Client: My nanobody's site centres on a tryptophan in a loop of its target, a transcriptional regulator from Corynebacterium.

The target sequence is: MPFGLRKCYAIPGSLDELRGPFDGMILLPQSIHWAKKGGSTVDLSTPGGRSIAYGAALGEGTLEQVCAIVNRDHLLGDWVAIPKSIRMTALWESRFDELERTLTDQQCAYYASFPNEF

The starting binder is: QVQLVESGGGLVQAGGSLRLSCAASGRFYGFFSAGWFRQAPGKEREFVAVVIGSVGYTDYAHSVKGRFTISRDNAKNTVYLQMNSLKPEDTAVYYCAVKASDGDGDDIIYWGQGTQVTVSS

Predicted starting complex, target first:
């Protein structure tokens, strides 16, 4: 296990807090987009754009960024396809029954057991 | 732990083509995102191309759009960069990077050792 570097994920109290735009172009901040310096403009009307935006926000974003970028209805439809870490997946699926389960009960129990302190 | 092996670099004349490969091995889960970066002598490492998620969304640096194509073979866990119409300005060490989950279930960015591409005029 890496010394002292456990990642923490921002998770809203309710999916209704996810009020991101349904479509349109957005600029992803460099702070949450791993590949491209200066940020990246993505098209939320496309599955590819949403995968990039939601993957970045869910994996690296603050709670404010998550809630401002991710749209609730698109999250539910896209959940399986979004690139996401296993621990982030376990935390969200354990908390929100609305999400299609992609992990086994054993995986969720194991990976959601690590502290996620903000 | 994920390990990356790059191949396909070399010396080529301007206008020529090369295809880089980056084979990822080790344990990771779900779909991974991958990218290519390059660093010329005396310059900072710069973004070249990325492929993200199961849909396979791609993006490119402006300087390579229309000439380079990133692709992915999920069955082989391999990422490719097809480089056409090469210019001397493309001369650099090319690095593969992969974002994938580690044993604790958190995403980590893994880097290859790089492969040299030299484009002569």
């Amino acid at each position: 296990m890496p010394f002292g570097l456990r990642k923490c994920y921002a998770i809203p109290g309710s999916l209704d807090e996810l009020r991101g735009p349904f479509d349109g172009m957005i600029l992803l901040p460099q702070s949450i987009h791993w590949a491209k310096k200066g940020g990246s403009t993505v098209d939320l009307s496309t599955p590819g754009g949403r995968s990039i935006a939601y993957g970045a926000a869910l994996g690296e974003g603050t709670l404010e960024q998550v809630c401002a970028i991710v749209n609730r209805d698109h999250l539910l439809g896209d959940w399986v396809a979004i690139p996401k870490s296993i621990r982030m997946t376990a935390l969200w699926e354990s908390r929100f029954d609305e999400l299609e389960r992609t992990l086994t009960d054993q995986q969720c129990a194991y990976y959601a057991s690590f502290p996620n302190e903000f | 732990q994920v390990q990356l092996v790059e191949s396909g670099g070399g010396l080529v004349q301007a206008g020529g083509s090369l295809r880089l490969s980056c084979a990822a091995s080790g344990r990771f889960y779900g779909f991974f995102s991958a990218g290519w970066f390059r660093q010329a002598p005396g310059k900072e490492r710069e973004f070249v191309a990325v492929v993200i998620g199961s849909v396979g969304y791609t993006d490119y640096a402006h300087s390579v759009k229309g000439r380079f194509t990133i692709s992915r073979d999920n069955a082989k866990n391999t990422v490719y960069l097809q480089m056409n119409s090469l210019k001397p300005e493309d001369t650099a060490v090319y690095y593969c990077a992969v974002k994938a989950s580690d044993g604790d279930g958190d995403d980590i960015i893994y880097w290859g050792q790089g492969t040299q591409v030299t484009v002569s005029s």

How do they meet?

Consultant: Every structure and outcome here is predicted rather than measured. Numbering is sequential along each chain and follows no antibody scheme. That tryptophan, target W34, is surrounded by binder S33, F37, F47, V50, A97, K99 and I109. The binder's CDR2 loop lies against target G48 and I52, while CDR3 follows the target loop from S85 to R87.

Client: Do the binder substitutions Y29K, S54G, D104P and D107E loosen its hold?

Consultant: Yes, the predicted hold is far weaker. At the start, Y29 rests on target I86, S54 hydrogen-bonds to the backbone of target A81, and D107 lies against target S85. The variant has no reliable pose, so the cause is unclear.

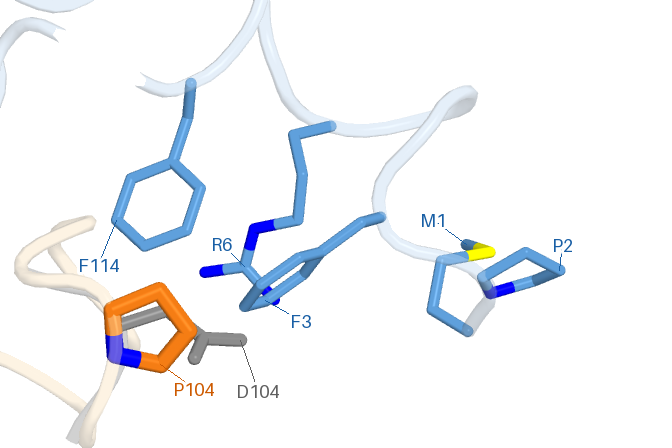
D104P is shown near target F3, R6 and F114, with the old side chain gray, the new one orange and target residues blue. Each close-up shows one of several predicted models, with close polar atoms joined by dashes; a bond that most other predictions lack is treated as absent in the text.

Client: Do G35N, D104V, D106R and I109A cost us any binding?

Consultant: Yes, much predicted binding is lost, and no convincing complex forms. D106 normally pairs with target R87, which arginine might repel, while alanine offers target W34 less surface than I109. Neither explanation is tested alone.

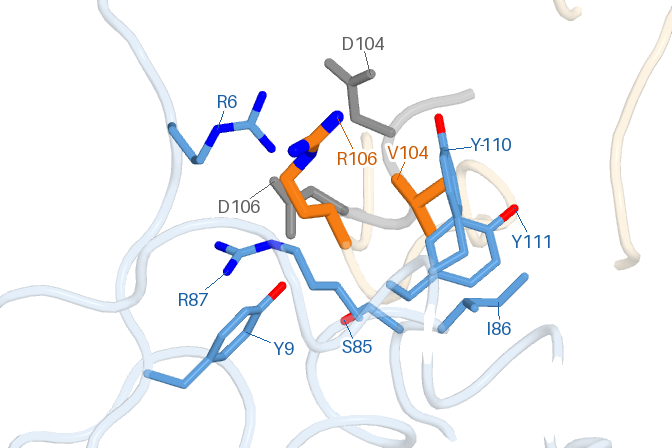
D106R and D104V are laid onto the earlier pose beside target R6, Y9 and R87.

Client: Should S33Y, G53M, D102E and D104P go into affinity maturation?

Consultant: No, together they seem to undermine modelled binding. Y33 adds contact with target P83, and P104 meets target L5 and Y111. However, the pose shifts, binder K99 stops packing against target W34, and binder S101 loses its hydrogen bond to the backbone of target I86.

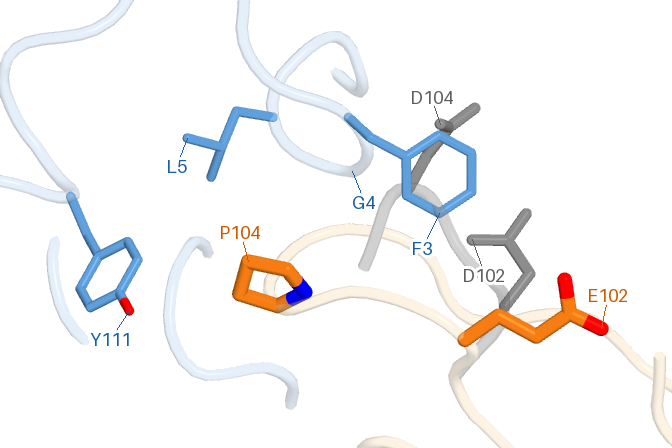
D104P and D102E appear near target F3, L5 and Y111, with the old binder laid onto the new pose.

Client: What is the expected affinity change for F32L, G53M, V55T and Y57A?

Consultant: A large increase. L32 reaches target P83 and K84, where phenylalanine had no lasting contact. T55, similar in size to valine but bearing a hydroxyl, trades contact with target G48 for a hydrogen bond to target S51. A57 still covers target G48 and I52, and M53 has no consistent partner. The new contacts plausibly help, though credit cannot be divided. All four carry forward in the current lead.

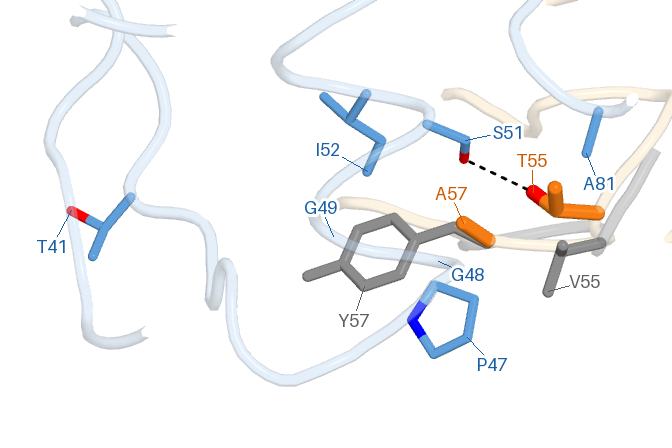
Y57A and V55T are shown with target G48, S51 and I52.

Client: Do S54V, D106E, D107F and I109Y weaken the grip?

Consultant: Yes, the predicted grip is greatly reduced, with no dependable pose. Valine cannot make S54's side-chain hydrogen bond to target A81, and the larger CDR3 residues may fit poorly around target R87, S85 and W34.

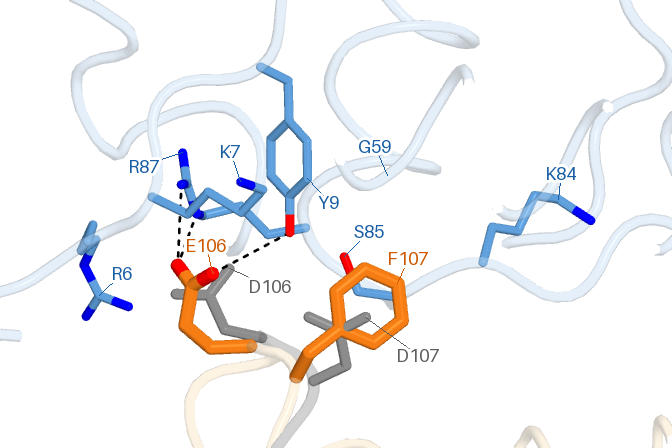
D106E and D107F are shown with target K7, Y9, S85 and R87.

Client: Is there a binding cost to S54R and D107A?

Consultant: No, predicted binding improves. R54 hydrogen-bonds to the backbone of target V80 instead of A81, while lying against A81. A107 gives up a salt bridge to target K7 but removes a negative charge near target E60, which may relieve repulsion. Either could be responsible, and both join the current lead.

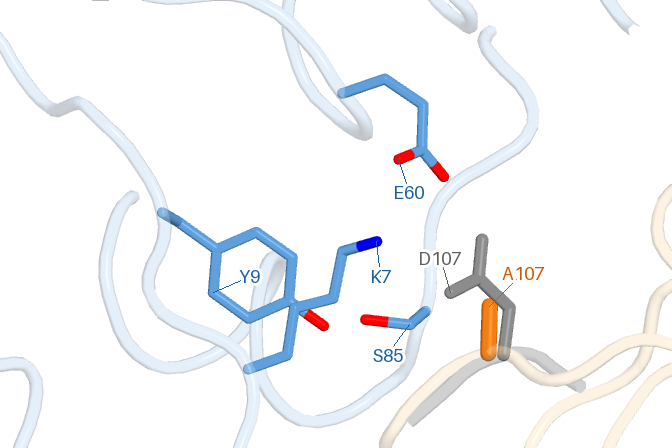
D107A is shown with target K7, Y9, E60 and S85.

Client: Do Y29P, S33Y, I52T and S101D belong in the maturation round?

Consultant: No, they appear to lower computed binding. Although Y33 gains packing against target W34 and P83, the smaller T52 no longer reaches target I52, and D101 loses serine's hydrogen bond to target I86. Those losses may outweigh the gain.

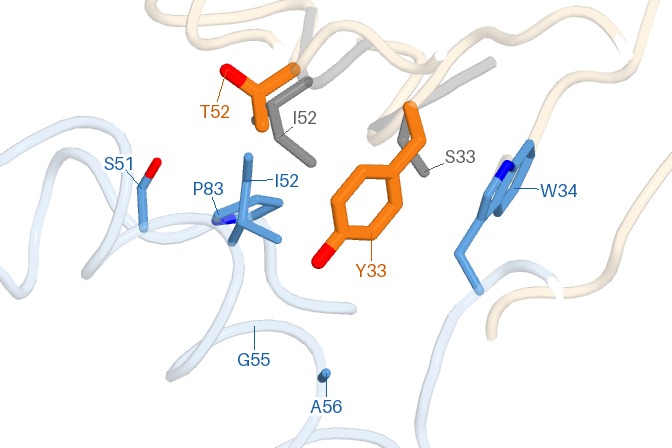
S33Y and I52T are shown with target W34, I52 and P83.

Client: How should affinity change with L32Q, A57K, D104G and A107V?

Consultant: A steep decrease is predicted, with no trustworthy pose. Glycine cannot keep the salt bridge that D104 now makes with target R6. Lysine may also be too long and charged for A57's place against target G48 and I52.

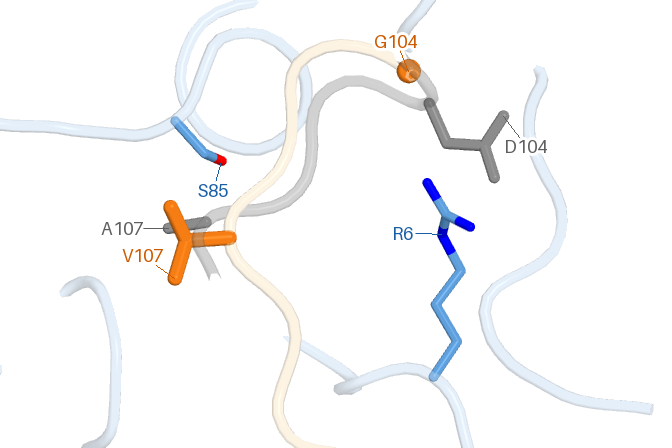
D104G and A107V are shown with target R6 and S85.

Client: Do Y29A, I52V, R54Y and S101E reduce the hold?

Consultant: Yes, the modelled hold drops sharply. V52, like threonine, loses target I52, suggesting that isoleucine's reach matters. Y54 stays against target A81 but lacks arginine's hydrogen bond to target V80. E101 preserves the bond to target I86.

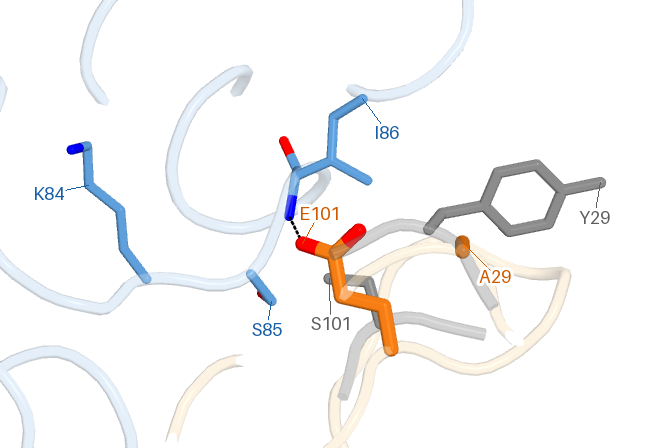
S101E and Y29A are shown with target K84, S85 and I86.

Client: Would Y29W and Y110M cost us anything?

Consultant: Yes, a great deal of predicted binding. Position 29 only grazes target I86 before and after, and binder position 110 has no stable contact either way. Binder D59 loses contacts with target H33 and K36, but the substituted residues' own contacts don't explain the result.

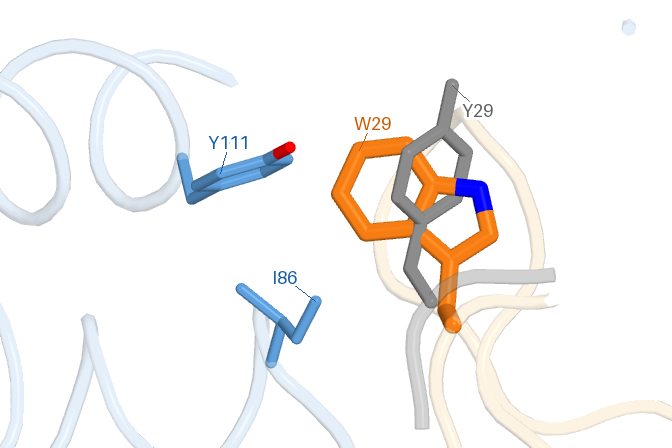
Y29W is shown with target I86 and Y111.

Client: Should we take R54I and G105I into maturation?

Consultant: No, they seem to undermine predicted binding severely. G105's backbone hydrogen-bonds to target S85, I86 and R87, whereas I105 loses those bonds and meets target F3. Having no side chain may be what lets glycine approach so closely. I54 also loses the bond to target V80, so the blame may be shared.

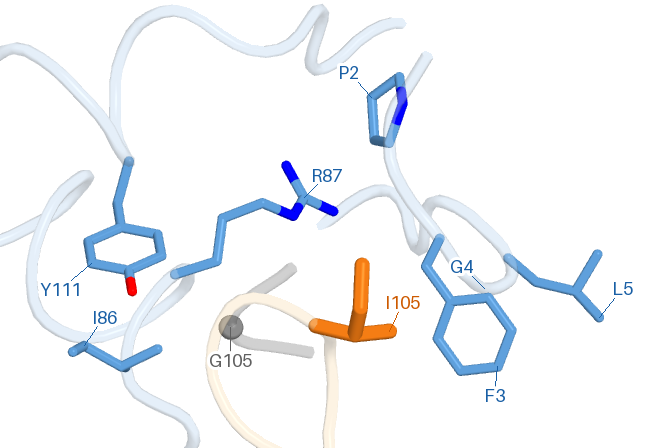
G105I is shown with target F3, I86 and R87.

Client: What affinity change is expected from L32Y, D104E, G105S and I109L?

Consultant: A large decrease, with no credible pose. In the current lead, these positions meet target K84, R6, the S85 to R87 stretch and W34, respectively. Even conservative substitutions may upset that fit, though the bulkier Y32 could equally be responsible.

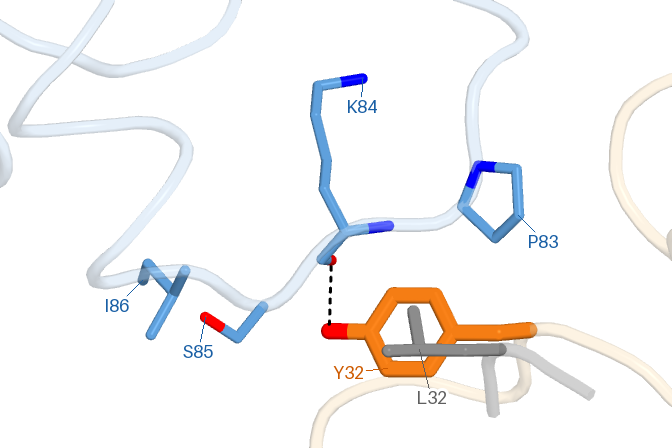
L32Y is shown with target P83, K84, S85 and I86.

Client: Is the hold any weaker with Y29L, T55K, S101T and G103Y?

Consultant: Yes, far weaker in the prediction. K55 touches target A81 and gives up threonine's hydrogen bond to target S51. T101 stays against target I86 but loses its hydrogen bond, while L29 and Y103 remain peripheral. Packing alone apparently cannot replace those bonds.

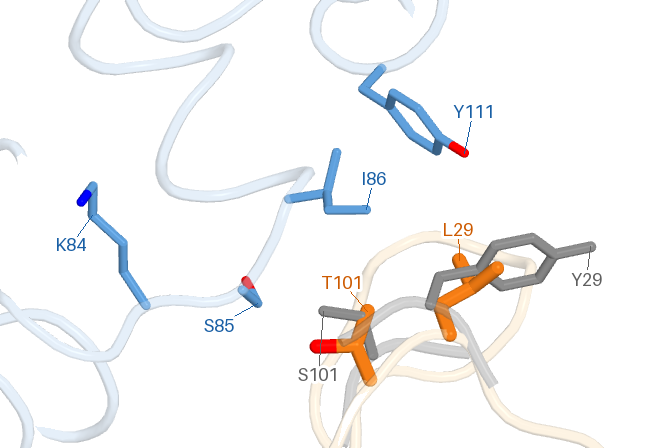
S101T and Y29L are shown with target S85, I86 and Y111.

Client: Do we sacrifice binding with V50F and D106T?

Consultant: No, predicted binding stays about level. F50 extends valine's contact with target W34 to target H33, A35 and I52. T106 rests against target K7 and R87 but forfeits salt bridges to target R6 and R87 and a hydrogen bond to target Y9. Gain and loss may cancel, and the current lead stays.

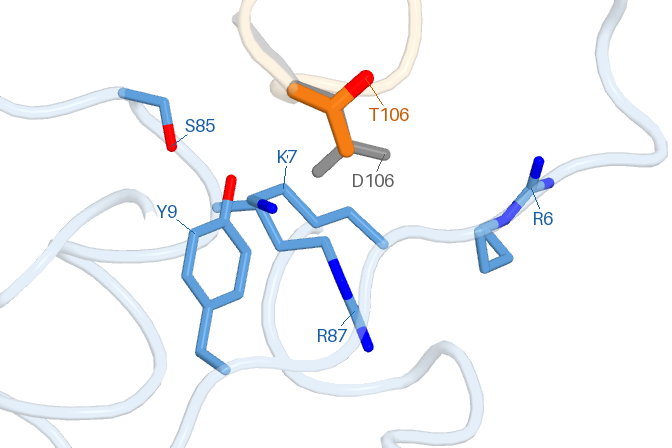
D106T is shown with target R6, K7, Y9 and R87.

Client: Are S33T, S101D, A107D and I109D candidates for maturation?

Consultant: No, computed binding suffers badly. T33 packs against target W34, but D101 loses the hydrogen bond to target I86. D107 regains target K7 along with the like charge near target E60. D109 hydrogen-bonds to target W34, yet charge may be costly beside that largely nonpolar ring.

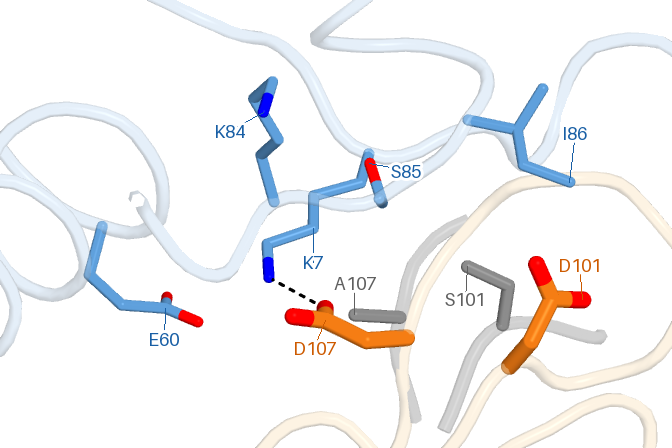
A107D and S101D are shown with target K7, E60 and I86.

Client: What should we expect for affinity from I52T, R54I, S101V and I109D?

Consultant: A large predicted decrease, without a settled pose. I54 and V101 cannot make the side-chain hydrogen bonds to target V80 and I86, while T52 and D109 put polar groups at nonpolar contacts. Any of these could contribute.

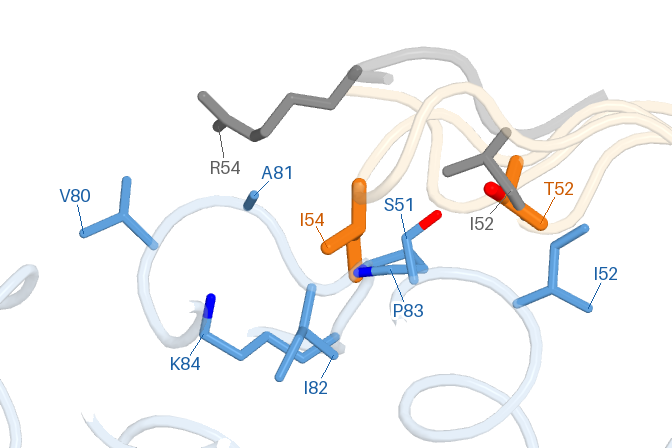
I52T and R54I are laid onto the earlier pose beside target I52, V80, A81 and P83.

Client: Which design comes out best overall?

Consultant: The one carrying F32L, G53M, S54R, V55T, Y57A and D107A, which has a confidently modelled interface and is predicted to bind far better than the start.

Its sequence is: QVQLVESGGGLVQAGGSLRLSCAASGRFYGFLSAGWFRQAPGKEREFVAVVIMRTGATDYAHSVKGRFTISRDNAKNTVYLQMNSLKPEDTAVYYCAVKASDGDGDAIIYWGQGTQVTVSS

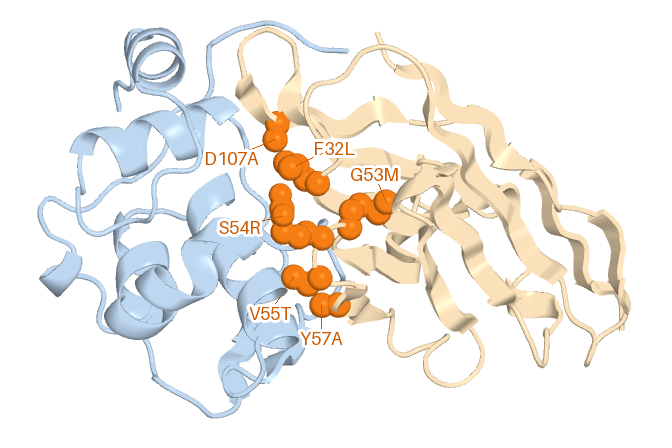
The whole final complex shows the target in pale blue, the binder in pale orange and side chains that differ from the start as orange spheres.

Client: So what does this target want from a binder?

Consultant: The predictions favor a nonpolar cradle for target W34, built from binder F37, F47, V50 and I109, with binder K99 alongside pairing with target E60. In CDR2, they favor isoleucine at 52 against target I52 and P83, hydrogen bonds from R54 and T55, and an acid at 59 for target K36. Binder L32 adds packing against target K84.

In CDR3, they favor small S101 and G105 bonding to the target backbone, and acids at 104 and 106 facing target R6 and R87, although T106 is tolerated alongside F50. Small, neutral alanine appears to suit binder position 107.

They argue against bulk at binder position 105, a shorter side chain at 52, acids at 101, 107 or 109, and replacing Y29, despite its faint contact. Because the substitutions come in groups, each preference remains an inference.